Engineer: This site mixes greasy side chains with acidic and basic ones, so a binder has to cover the former without stranding the latter. The target is a DUF5615 domain-containing protein from Planctomycetota.

Target sequence: MRTVIRFHLDENMPKAVAEGLRLRGRDVTTTNEVGLLGASDPEQLSFAHKNGRVIVTQDDDLLTLAAEGSEHSGIVFWTAKRAMGQLIKELDALCYELSAKDMLGQIRFL

Starting minibinder: SARRNYIKFLVKIMIAEGYVAHALKSGDDPVTTYKNAIEMWEEYAKDPNEEYKKAYQKGAKKTKAKLKAVQ

The two are predicted to dock like this:
Amino acid sequence: MRTVIRFHLDENMPKAVAEGLRLRGRDVTTTNEVGLLGASDPEQLSFAHKNGRVIVTQDDDLLTLAAEGSEHSGIVFWTAKRAMGQLIKELDALCYELSAKDMLGQIRFL
Amino acid sequence: SARRNYIKFLVKIMIAEGYVAHALKSGDDPVTTYKNAIEMWEEYAKDPNEEYKKAYQKGAKKTKAKLKAVQ
Repeated sequence: MRTVIRFHLDENMPKAVAEGLRLRGRDVTTTNEVGLLGASDPEQLSFAHKNGRVIVTQDDDLLTLAAEGSEHSGIVFWTAKRAMGQLIKELDALCYELSAKDMLGQIRFL
Repeated sequence: SARRNYIKFLVKIMIAEGYVAHALKSGDDPVTTYKNAIEMWEEYAKDPNEEYKKAYQKGAKKTKAKLKAVQ
């Protein structure tokens, strides 16, 4: 059975991105909502992986952790130069294109 | 450590090259995306390590050539 991508958004993600994804029916957690504000990068990555969530981040230290061997259920790296509406649309489109299984250990750049 | 610094260097290469590859896909403005990747390369090229700096500068030159080809 194919599973739909679920997201975890780091603390730097604008609140509107979580809201926009949820309006489209996407399952999203945020760092603040799960009580991880101030948590280390390894703790954030571990939380997302333990919960089978693709983490959405601007933090290249998470990519360094992955390159050093940390397991993850997928990382989407993005820059603040993107329009928020476009980011929401592309994250939503990713859920149509890839399963959660397809994203295991994978990195995408938006 | 030297090893971790090398991994961080490889990660920055991966990021900038990921955006160059993204510019080739539909649904994005390739001119703007190439310009953003060039800015990333040039920021990364402020690295005090001369070998890393040269690699980032090479990435910037290659990306500038790609931008010129689509303008």

How do they meet?

Analyst: All structures and outcomes here are computed, with each mutation judged from a modelled interface rather than measured. The binder's first helix lays Val11, Met14, Ile15 and Tyr19 across a patch that includes target Leu63, Phe77 and Phe109. Around it, binder Arg4, Asp28 and Glu39 form salt bridges with target Glu68, Arg82 and Lys81, respectively.

Engineer: What does N36H+W41Y do?

Analyst: The predicted effect is positive, and this becomes the parent sequence. In the binder's second helix, Asn36 only grazes target Lys81, whereas histidine rests against both Lys81 and Arg82. Position 41 makes no lasting target contact either way. Binder Lys12 also gains a salt bridge with target Asp60, and binder Tyr19 reaches Arg82. Neither mutation can be credited alone.

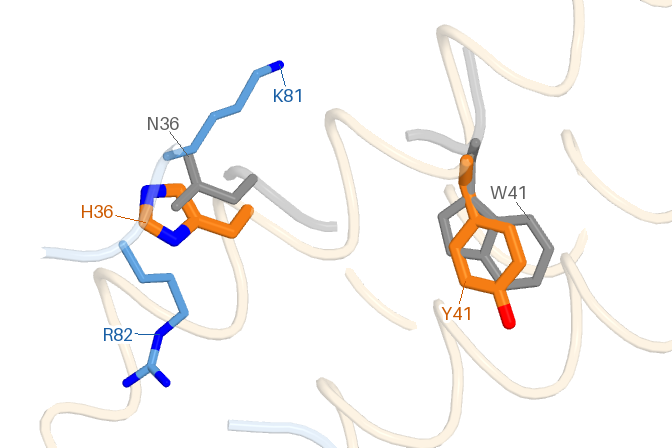
N36H+W41Y near target Lys81 and Arg82, with old side chains gray, new ones orange and target residues blue. Dashes in these pictures mark polar contacts in a single prediction; some don't hold up in repeat predictions, and the text doesn't count them.

Engineer: And H22Q, in the first helix?

Analyst: It ranks about level, so the parent stays. His22 hydrogen-bonds to target Glu90 and touches Leu110, while glutamine merely brushes Phe109. Those histidine contacts seem dispensable here.

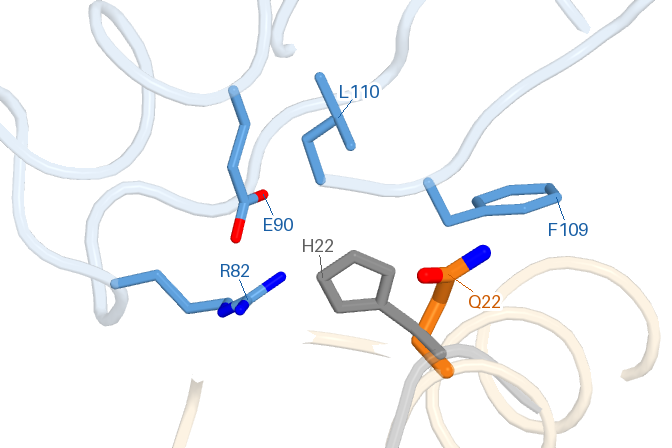
H22Q with target Arg82, Glu90, Phe109 and Leu110.

Engineer: How does M40Y fare?

Analyst: It is predicted to bind worse. Tyrosine keeps this second-helix position against target Thr79 and adds a hydrogen bond to it, while binder Asp28 gains one to target Gln86. However, the Lys12 bridge to target Asp60 and the Tyr19 contact with target Arg82 disappear. The rigid ring may cost more elsewhere than it earns locally.

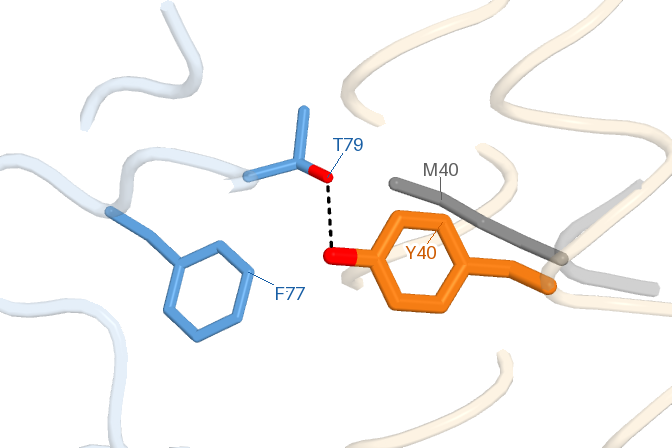
M40Y with target Phe77 and Thr79.

Engineer: What about V11M?

Analyst: The predicted effect is strongly negative. Val11 sits against target Leu63, but with methionine the binder has no reliable placement. Both are hydrophobic, so the longer chain probably lacks room.

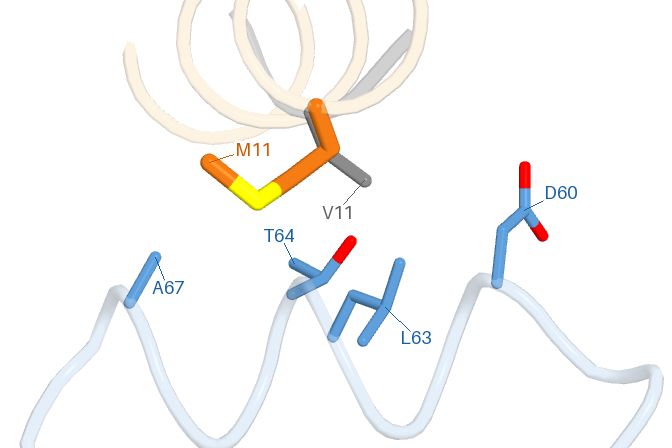
V11M with target Asp60, Leu63, Thr64 and Ala67.

Engineer: What happens with I15P?

Analyst: It ranks far lower. Ile15 spans target Leu63, Phe77 and Phe109, and proline retains only Phe77. The binder shifts, and its Tyr19 loses contact with Phe77 and a hydrogen bond to the target's Thr79 backbone. Proline offers less hydrophobic surface and lacks the amide hydrogen a helix needs, and both probably matter.

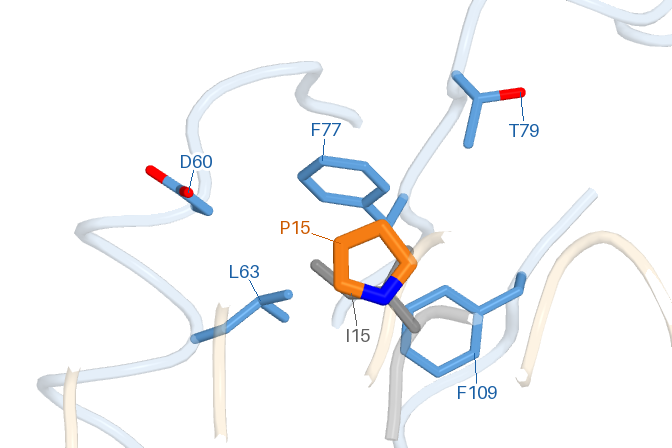
I15P with target Asp60, Leu63, Phe77, Thr79 and Phe109.

Engineer: And K8P?

Analyst: It is predicted to diminish binding. Lysine and proline both just skim target Thr64, but binder Arg4 loses its salt bridge with target Glu68. That suggests a disturbance near the start of the first helix.

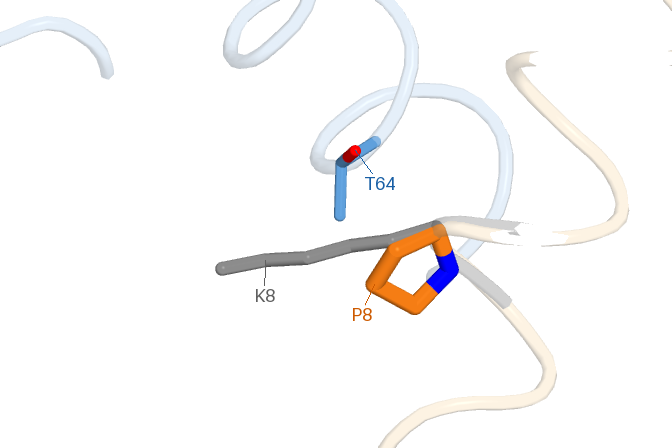
K8P with target Thr64.

Engineer: How about K12A+G18P?

Analyst: The pair is predicted to be severely damaging, leaving no trustworthy binding arrangement. Alanine cannot form the bridge from Lys12 to target Asp60. Proline replaces a glycine that lightly touches target Phe109, and it could kink the helix. Either or both may be responsible.

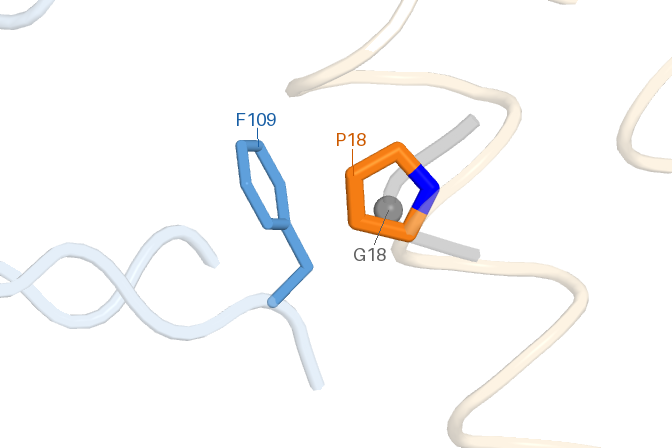
G18P with target Phe109.

Engineer: What do the charge reversals R4E+E39K do?

Analyst: This design ranks much lower. Arg4 pairs with target Glu68 and Glu39 with target Lys81, but neither replacement holds a target contact. Each now carries the same charge as its former partner, so repulsion is plausible, though their shares cannot be separated.

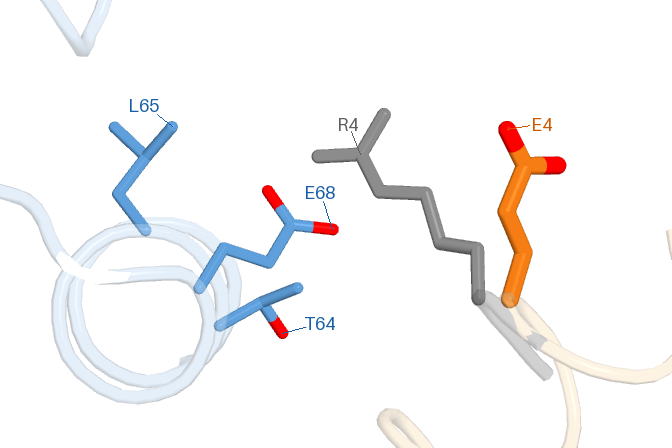
R4E with target Thr64, Leu65 and Glu68.

Engineer: And V11F+Y19D?

Analyst: It is predicted to bind far worse, and its position on the target becomes uncertain. In the parent, Tyr19 lies among target Phe77, Thr79, Arg82, Phe109 and Leu110 and hydrogen-bonds to the target's backbone. Aspartate puts a small, charged group in place of that broad ring. Phenylalanine may also crowd target Leu63, where Val11 fits, so the cause is unresolved.

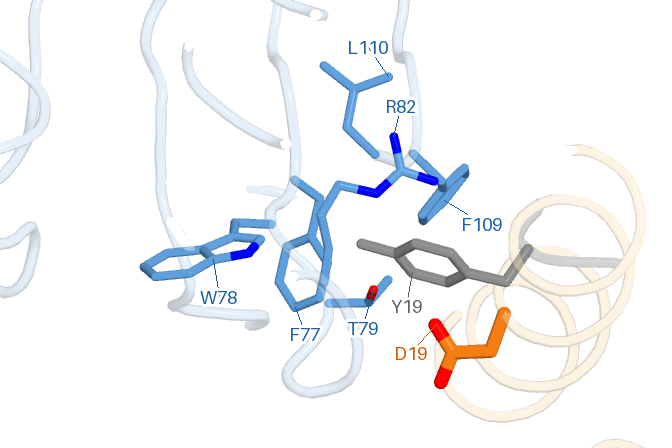
Y19D with target Phe77, Trp78, Thr79, Arg82, Phe109 and Leu110.

Engineer: What comes of I7L+M14I?

Analyst: The predicted effect is sharply negative. Leu7 still meets target Glu68, but Ile14 keeps only target Phe109, where Met14 also reaches Ile107. Binder His22 loses its hydrogen bond to target Glu90, and binder His36 leaves target Arg82. Altered branching may change how the helix seats, though these modest losses hardly explain so large a drop.

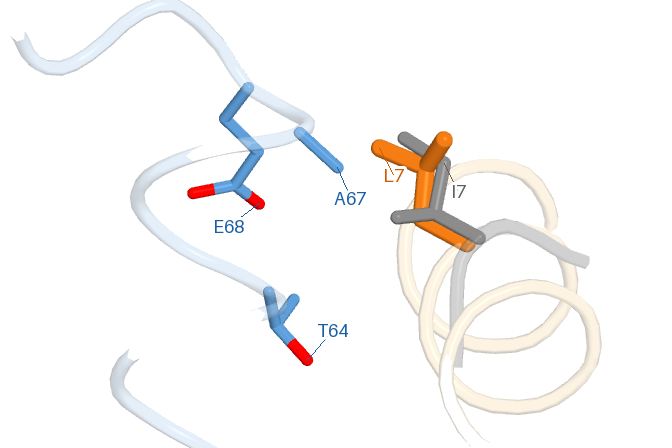
I7L with target Thr64, Ala67 and Glu68.

Engineer: And I7M+I15Y?

Analyst: That ranks far below the parent, with no dependable model of the complex. Ile7 normally lies against target Glu68, and Ile15 against Leu63, Phe77 and Phe109. Tyrosine could be too bulky or polar for that patch, but the methionine may contribute too.

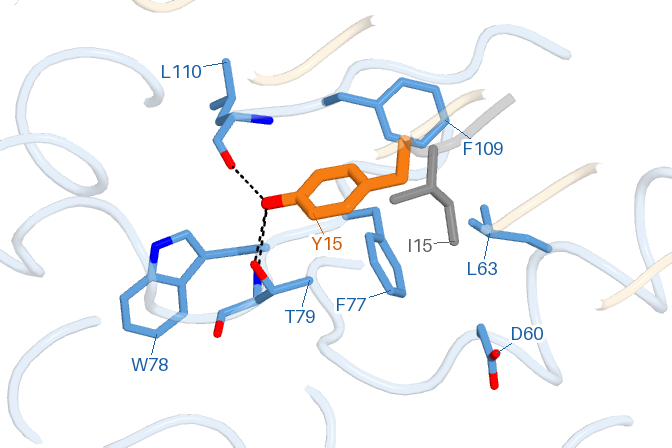
I15Y with target Asp60, Leu63, Phe77, Trp78, Thr79, Phe109 and Leu110.

Engineer: What does A16V do?

Analyst: It is predicted to boost binding, and it joins N36H+W41Y in the parent sequence. Neither alanine nor valine maintains a target contact from this first-helix position. Elsewhere, binder Ile7 gains target Thr64, and binder His22 hydrogen-bonds to target Arg82. Binder Tyr19 gives up Phe77 and its bond to the Thr79 backbone, and now touches target Lys81. The effect looks indirect, perhaps through packing within the binder.

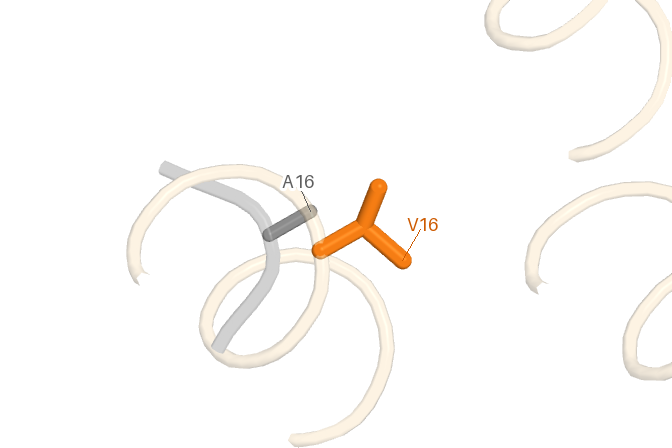
A16V, with no target residue close enough to be drawn.

Engineer: How does V11Q compare with that parent?

Analyst: It is predicted to be highly damaging. Glutamine still touches target Leu63, but binder Ile7 loses target Glu68 and binder Ile15 loses target Phe109. Like methionine and phenylalanine, it is larger than valine, which points to a tight space. Its polar amide is also a poor match for leucine.

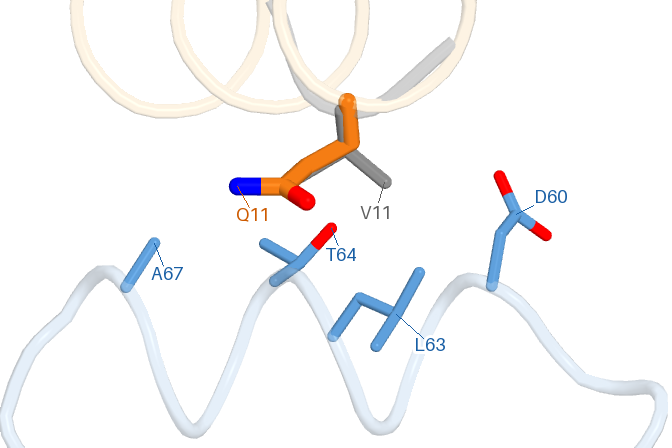
V11Q with target Asp60, Leu63, Thr64 and Ala67.

Engineer: What about K8E+Y19L?

Analyst: It ranks lower. Glu8 keeps lysine's contact with target Thr64 but brings negative charge near target Asp61. Leu19 meets target Phe77 and Phe109, whereas Tyr19 lies along Thr79, Lys81 and Arg82. Binder His22 trades target Arg82 for a hydrogen bond to the Phe109 backbone, and binder Met40 loses target Lys81. Repulsion, the missing ring or both could explain it.

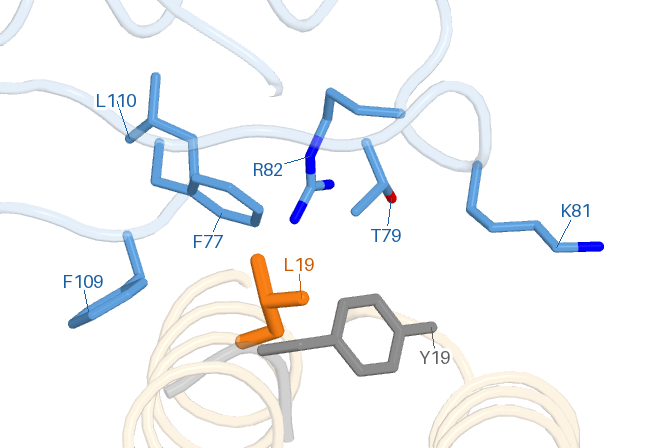
Y19L with target Phe77, Thr79, Lys81, Arg82, Phe109 and Leu110.

Engineer: And R4Y+Y19F?

Analyst: The pair is predicted to be tolerated, with no clear gain, so the parent stands. Tyr4 gives up arginine's salt bridge but lies against target Thr64 and Glu68. Phe19 preserves tyrosine's contacts with target Thr79, Lys81 and Arg82. I infer that the ring matters more than the hydroxyl at 19, and that packing may substitute for charge at 4.

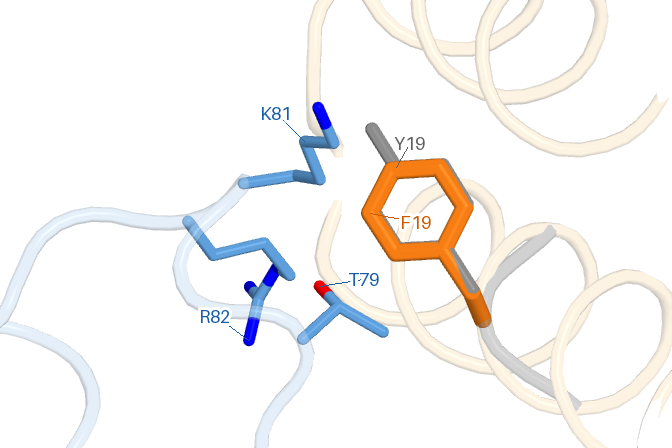
Y19F with target Thr79, Lys81 and Arg82.

Engineer: What about H36D+K64T?

Analyst: The ranking is essentially unchanged, and neither mutation is kept. Asp36 touches target Lys81 as histidine does, with no new salt bridge. Binder position 64, in the third helix, has no persistent target contact as lysine or threonine. Histidine therefore seems replaceable at 36.

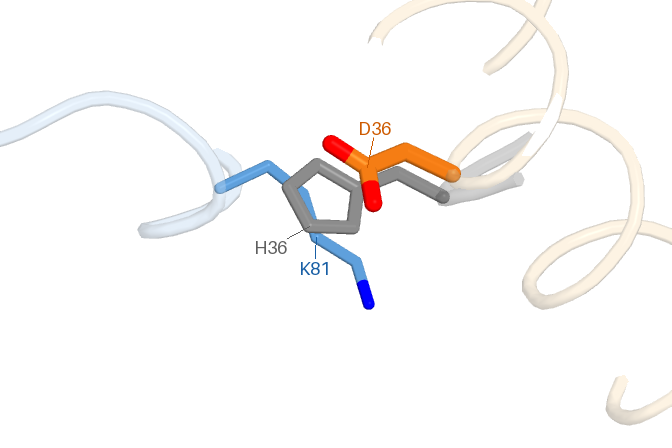
H36D with target Lys81.

Engineer: Which design comes out best overall?

Analyst: The one carrying A16V+N36H+W41Y. It ranks far higher than the start, and its predicted interface is confident.

Final sequence: SARRNYIKFLVKIMIVEGYVAHALKSGDDPVTTYKHAIEMYEEYAKDPNEEYKKAYQKGAKKTKAKLKAVQ

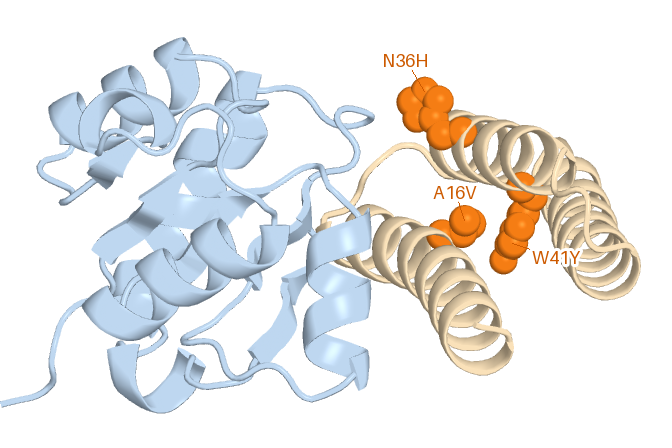
The final complex, with the target pale blue, the binder pale orange and the side chains that differ from the start shown as orange spheres.

Engineer: So what does this target want from a binder?

Analyst: The predictions favor an unbroken first helix with closely fitting hydrophobic side chains: compact Val11 against target Leu63, and Ile15 across Leu63, Phe77 and Phe109. They favor keeping binder Ile7 and Met14, although those only change in pairs. Position 19 suits an aromatic ring along target Thr79, Lys81 and Arg82.

Around that core, the preferred design sets binder Arg4 and Lys12 against target Glu68 and Asp60, and binder Asp28 and Glu39 against target Arg82 and Lys81. Binder positions 4, 22 and 36 allow some variation, and Val16 appears to help indirectly. The predictions argue against proline in the first helix, larger residues at 11, tyrosine at 40, and charges that match the neighboring target residues.